The target is an iron-binding CDGSH-type zinc finger domain protein from Chlorophyta.

Target sequence: MAMSLRASLARVAAQPARVGRRSVVSVQATGVINPSVKKDLDKVVDTIKADEIEGKKGVFCRCWRSAKFPYCDGKHAAHNKETGDNVGPLIIEKP

Starting minibinder sequence: SAARLAEMRRRRAAMSAERDRLERLGPPNRAMNKVMISMSVFNYLFVEAEEARSEGERLRLLDEMDETEARLMRLFPERMAEILAQ

All structures and binding changes described here are computed predictions, not experimental observations.

## Design 1: R19W + E23D + R30K

In the starting binder, our first template, R19 rests on target K68 and hydrogen-bonds to the target's C72 backbone. E23 grazes target A67 and K68, and R30 forms a salt bridge with target D51.

Predicted binding is improved, making this the template. W19 lies against target K68 and Y71, while K30 keeps the bridge and adds contact with target E52. Extra packing may help, but no swap is isolated.

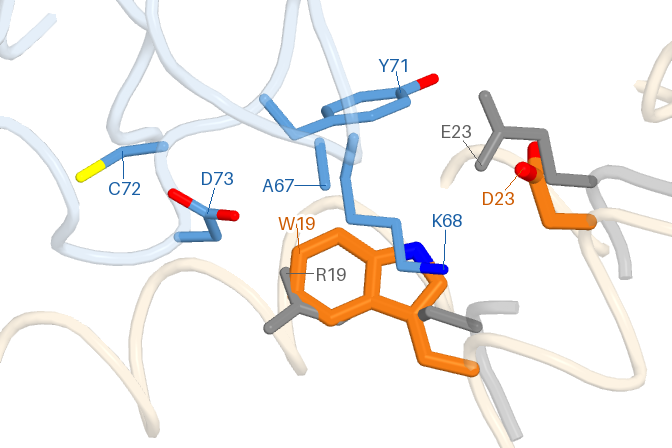
R19W and E23D near target A67, K68 and Y71, with old side chains gray, new ones orange and target residues blue. Here and below, any dashes link polar atoms that lie close in one sampled model; some don't hold up in repeat predictions, and the text doesn't count them.

## Design 2: K34R

Binder K34 touches target E52 and forms a salt bridge with target E54. With arginine, predicted binding is essentially unchanged, and the template stays. R34 makes the same contacts, suggesting that either long, positive side chain serves.

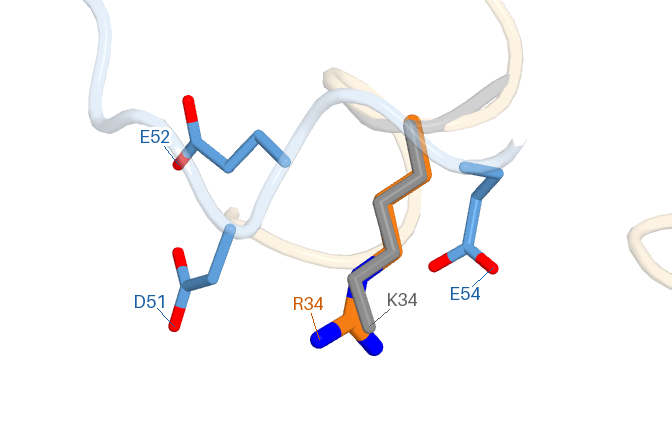
K34R beside target D51, E52 and E54.

## Design 3: S40M + E67Y

Binder S40 hydrogen-bonds to the backbone of target V59; E67 has no lasting contact. This design is expected to be a much weaker binder. M40 trades that bond for contact with target K68, Y71 and D73, and neighbouring binder residues lose contacts with target Y71 and F60. As Y67 stays unengaged, crowding at position 40 is the likelier cause.

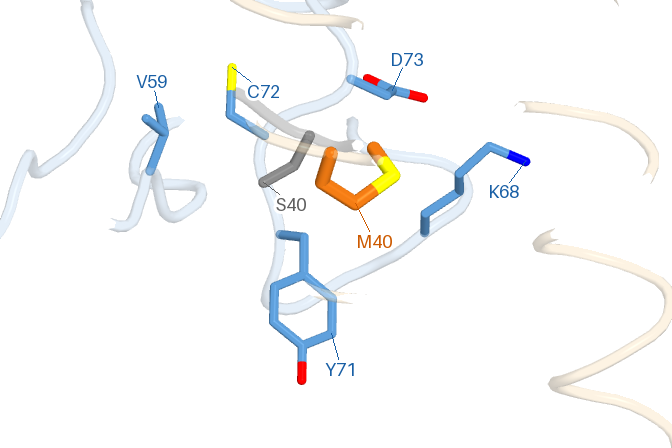
S40M among target V59, K68, Y71 and D73.

## Design 4: E51W + E64Q

Binder E51 only brushes target A77, whereas E64 forms a salt bridge with target K57. The pair of swaps reduces predicted binding. W51 reaches target A77 and K81, but neutral Q64 gives up the bridge, a loss that may outweigh the new packing.

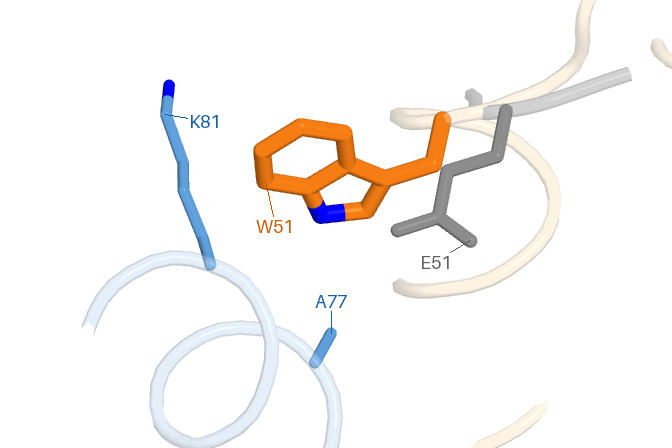
E51W beside target A77 and K81.

## Design 5: K34P + Y44T + L45K

Binder K34 pairs with target E54, Y44 covers target V59, C72, H76, P89 and I91, and L45 skims target K57. Predicted binding is sharply reduced. T44 reaches only target V59, K45 brings a like charge near target K57, and P34 loses the salt bridge and may distort helix 2. Any of these could contribute.

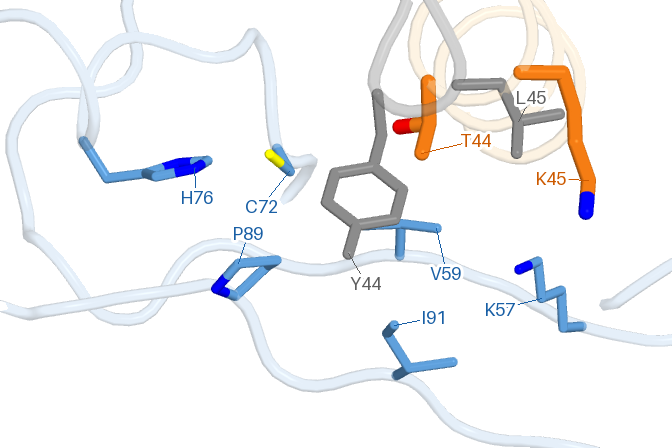
Y44T and L45K with target K57, V59, H76, P89 and I91.

## Design 6: I37R + Y44M + R71N

Binder I37 nestles among target E52, I53, F60 and Y71. Y44 covers its largely nonpolar patch, and R71 leans on target E54 and G55. A much weaker binder is expected. R37 loses target I53 and F60, M44 retains only target V59 and I91, and N71 hardly reaches the target. Lost hydrophobic packing is a plausible reason.

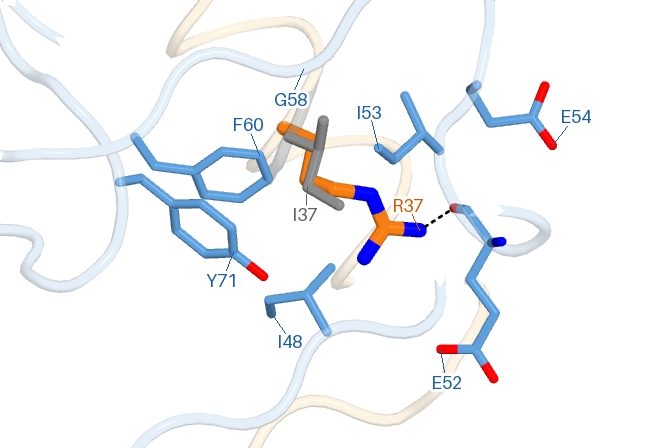
I37R among target E52, I53, F60 and Y71.

## Design 7: K30R

Binder K30 bridges to target D51 and touches target E52. Restoring arginine improves predicted binding and gives a new template. R30 still touches target E52 but shows no salt bridge here, so the contacts do not explain the gain.

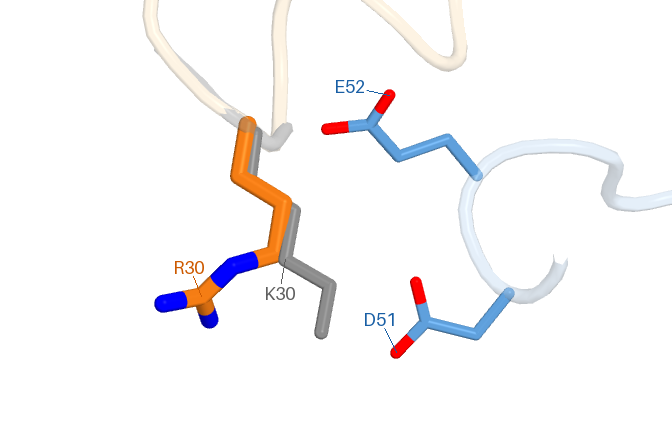
K30R beside target D51 and E52.

## Design 8: E64W

On helix 3, binder E64 pairs with target K57. Predicted binding is greatly reduced by this single swap. W64 finds no steady partner, and binder V41 also shifts off target K57. Together with design 4, this suggests that the salt bridge matters.

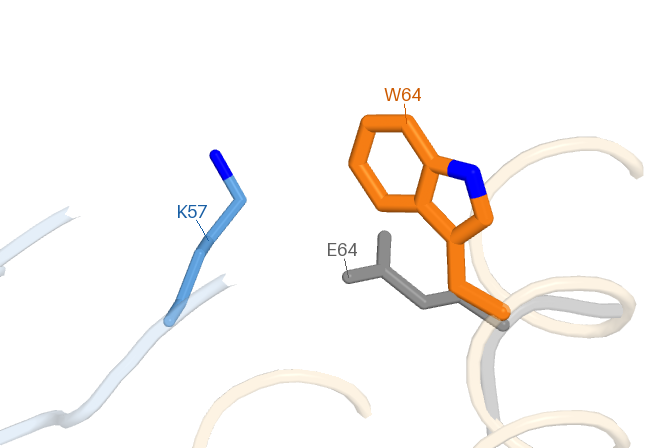
E64W near target K57.

## Design 9: R12K + D20W + R30N

Binder R12 hydrogen-bonds to the backbone of target D73, D20 pairs with target K68, and R30 touches target E52. The result is expected to be a far weaker binder. K12 disengages, W20 lies on target A67 and K68, and N30 hydrogen-bonds to target E52. Losing the polar links from positions 12 and 20 may be responsible.

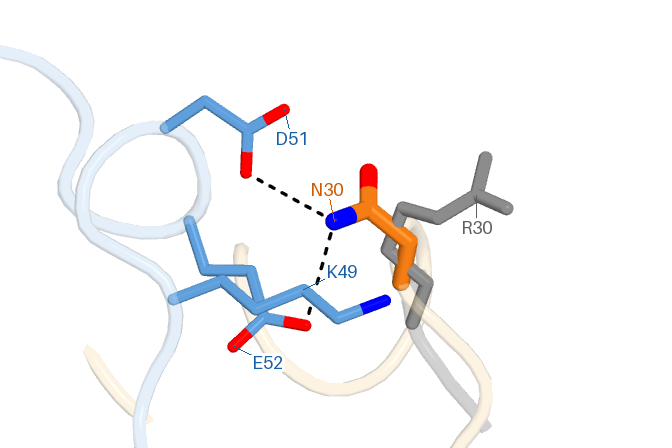
R30N near target K49, D51 and E52.

## Design 10: V41F

Binder V41 sits against target K57. With phenylalanine, predicted binding is strongly reduced. F41 touches target K57 and V59, but binder M36 loses target Y71. Perhaps the ring is too bulky for helix 2 to seat as before.

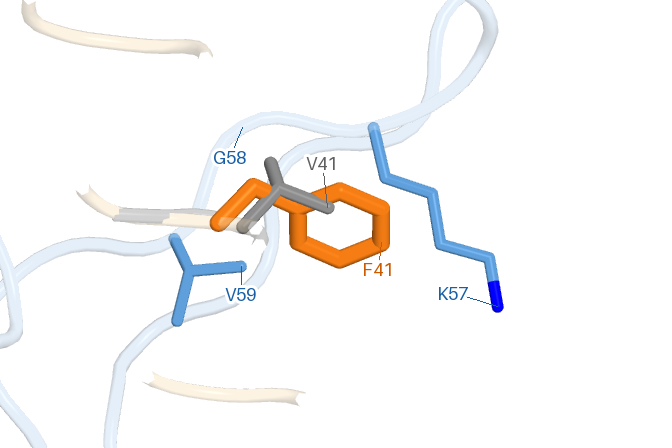
V41F against target K57, G58 and V59.

## Design 11: W19V + R30E + N43H

Binder W19 contacts target K68 and Y71, R30 meets target E52, and N43 meets target D73. Predicted binding is about unchanged, so the template stands. V19 keeps only target K68, H43 stays on target D73, and E30 approaches the like-charged target D51. These positions may be tolerant, or the effects may cancel.

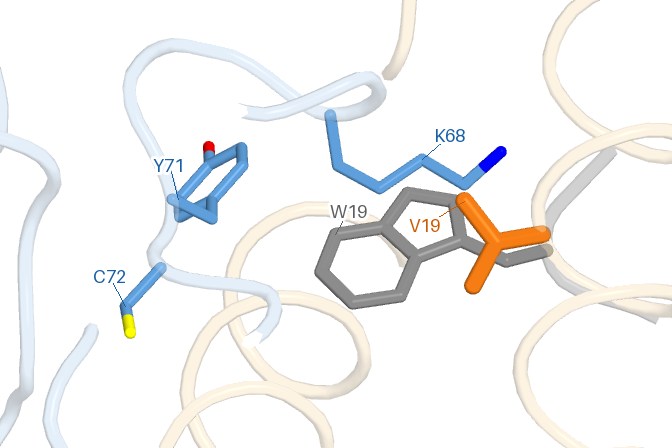
W19V near target K68, Y71 and C72.

## Design 12: R30K + E51L

Binder R30 rests on target E52, and E51 grazes target A77. Predicted binding is greatly reduced. The binder cannot be placed reliably, leaving no contacts to interpret. Lysine was the less favored residue in design 7, but leucine's share is unknown.

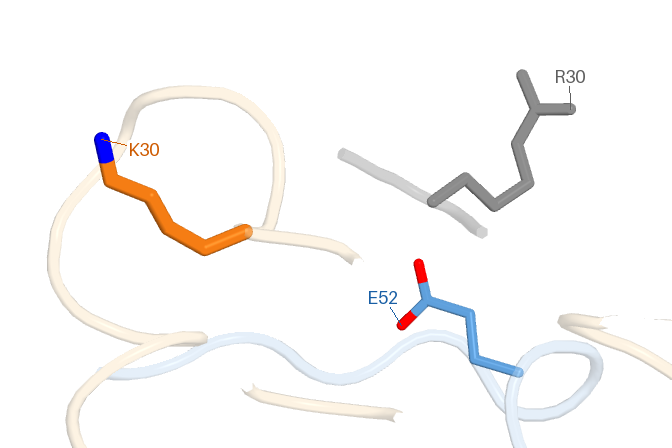
R30K near target E52, with the variant laid onto the template's pose.

## Design 13: D23E + S38E

Binder D23 scarcely reaches target K68, and S38 has no stable partner. This design is expected to be a stronger binder and becomes the template. Longer by one carbon, E23 forms a salt bridge with target K68. E38 hydrogen-bonds to the backbone of target G55, and binder R30 gains a bridge to target E52. Either swap could underlie the gain.

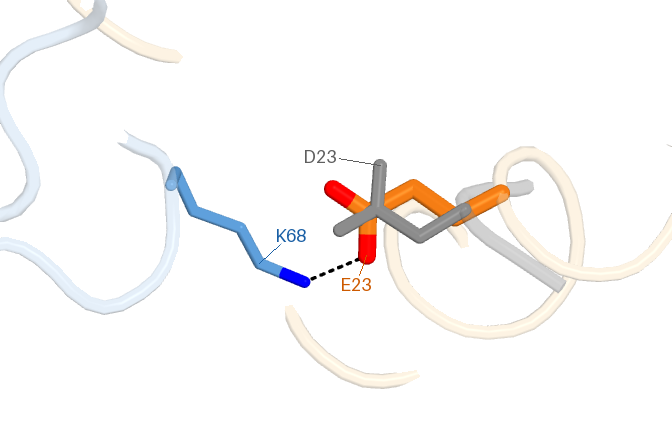
D23E beside target K68.

## Design 14: E51M

Binder E51 still makes only glancing contact with target A77. Methionine alone is expected to give a much weaker binder. No dependable bound arrangement emerges, so the cause is unclear.

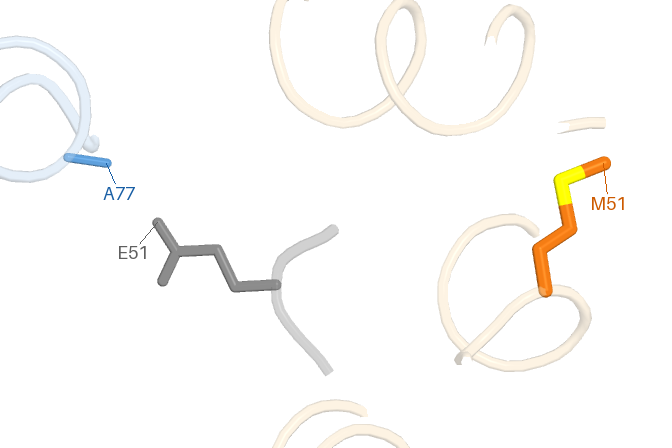
E51M near target A77, with the variant laid onto the template's pose.

## Design 15: W19R + E51M + E69H

Binder W19 lies on target K68 and Y71, E51 brushes target A77, and E69 has no steady contact. Predicted binding is improved, and all three swaps enter the template.

M51 rests on target A77, R19 touches target K68 despite their like charges, and H69 remains unengaged. Binder M36, I37 and V41 gain contacts with target K68, F60 and V59, respectively, so helix 2 may seat better. Since E51M alone fares badly, its effect seems to depend on the accompanying swaps.

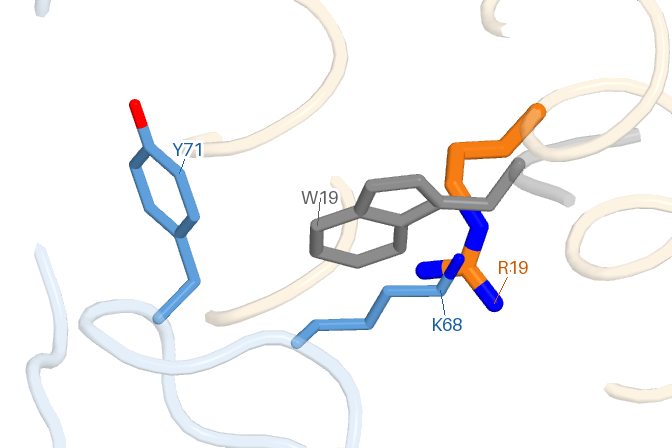
W19R beside target K68 and Y71.

## Design 16: R19V + M36N + S40G

Binder R19 touches target K68, and M36 spans target K68 and Y71. S40 bonds to the target's V59 backbone and touches its Y71 and C72. These swaps leave predicted binding roughly unchanged, and the template is kept. N36 holds target Y71, while V19 and G40 make only faint contact. Small size may matter more at position 40 than the hydrogen bond.

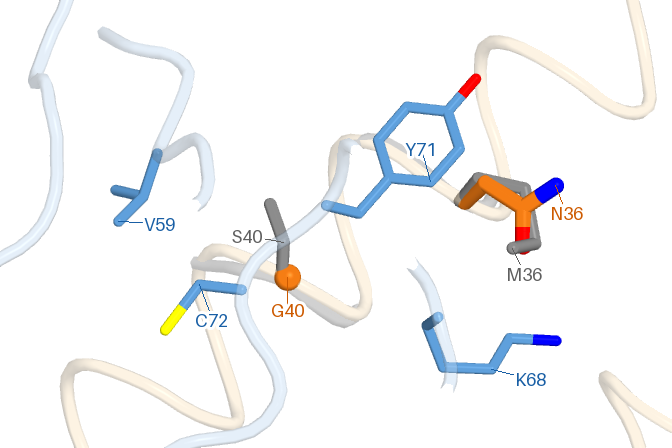
S40G and M36N with target V59, K68, Y71 and C72.

## What the predictions favor

Design 15 is the best overall and is expected to be a much stronger binder than the start. After the reversions, it differs only by S38E + E51M + E69H. Of these residues, only M51 makes a steady target contact in the final model, so contacts explain the gain only partly.

Final sequence: SAARLAEMRRRRAAMSAERDRLERLGPPNRAMNKVMIEMSVFNYLFVEAEMARSEGERLRLLDEMDETHARLMRLFPERMAEILAQ

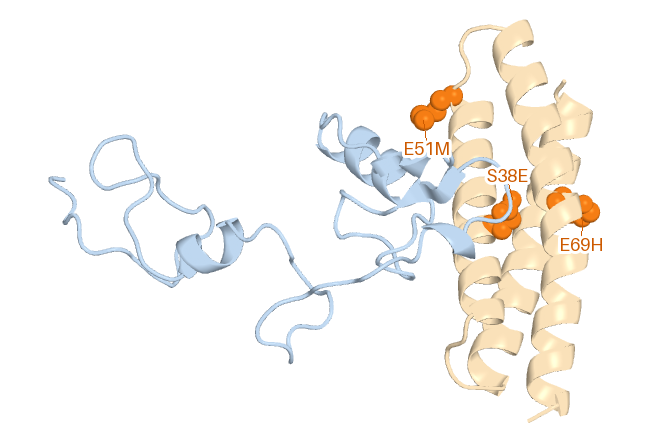
The final complex, with the target pale blue, the binder pale orange and side chains that differ from the start as orange spheres.

The predictions favor a hydrophobic centre on binder helix 2: isoleucine at 37 against target I53, F60 and Y71, and a large aromatic residue at 44 over target V59, P89 and I91, although neither position was changed alone. Between them, they favor a small residue at 40 and a compact one at 41.

Around this centre, the favored designs place acidic residues at 64 for target K57 and at 20 and 23 for target K68. They use arginine at 12 to reach the target's D73 backbone, and lysine or arginine at 34 for target E54. At 30, facing target D51 and E52, arginine is preferred to lysine, though positive charge does not appear essential. Position 19 accepts varied side chains.

The predictions argue against bulk at 40 or 41 and against removing the acid at 64. Charge at 37, a smaller residue at 44 and proline at 34 each appear only in combinations with much lower predicted binding. A hydrophobic residue at 51 is risky, being favored only as methionine alongside R19 and H69.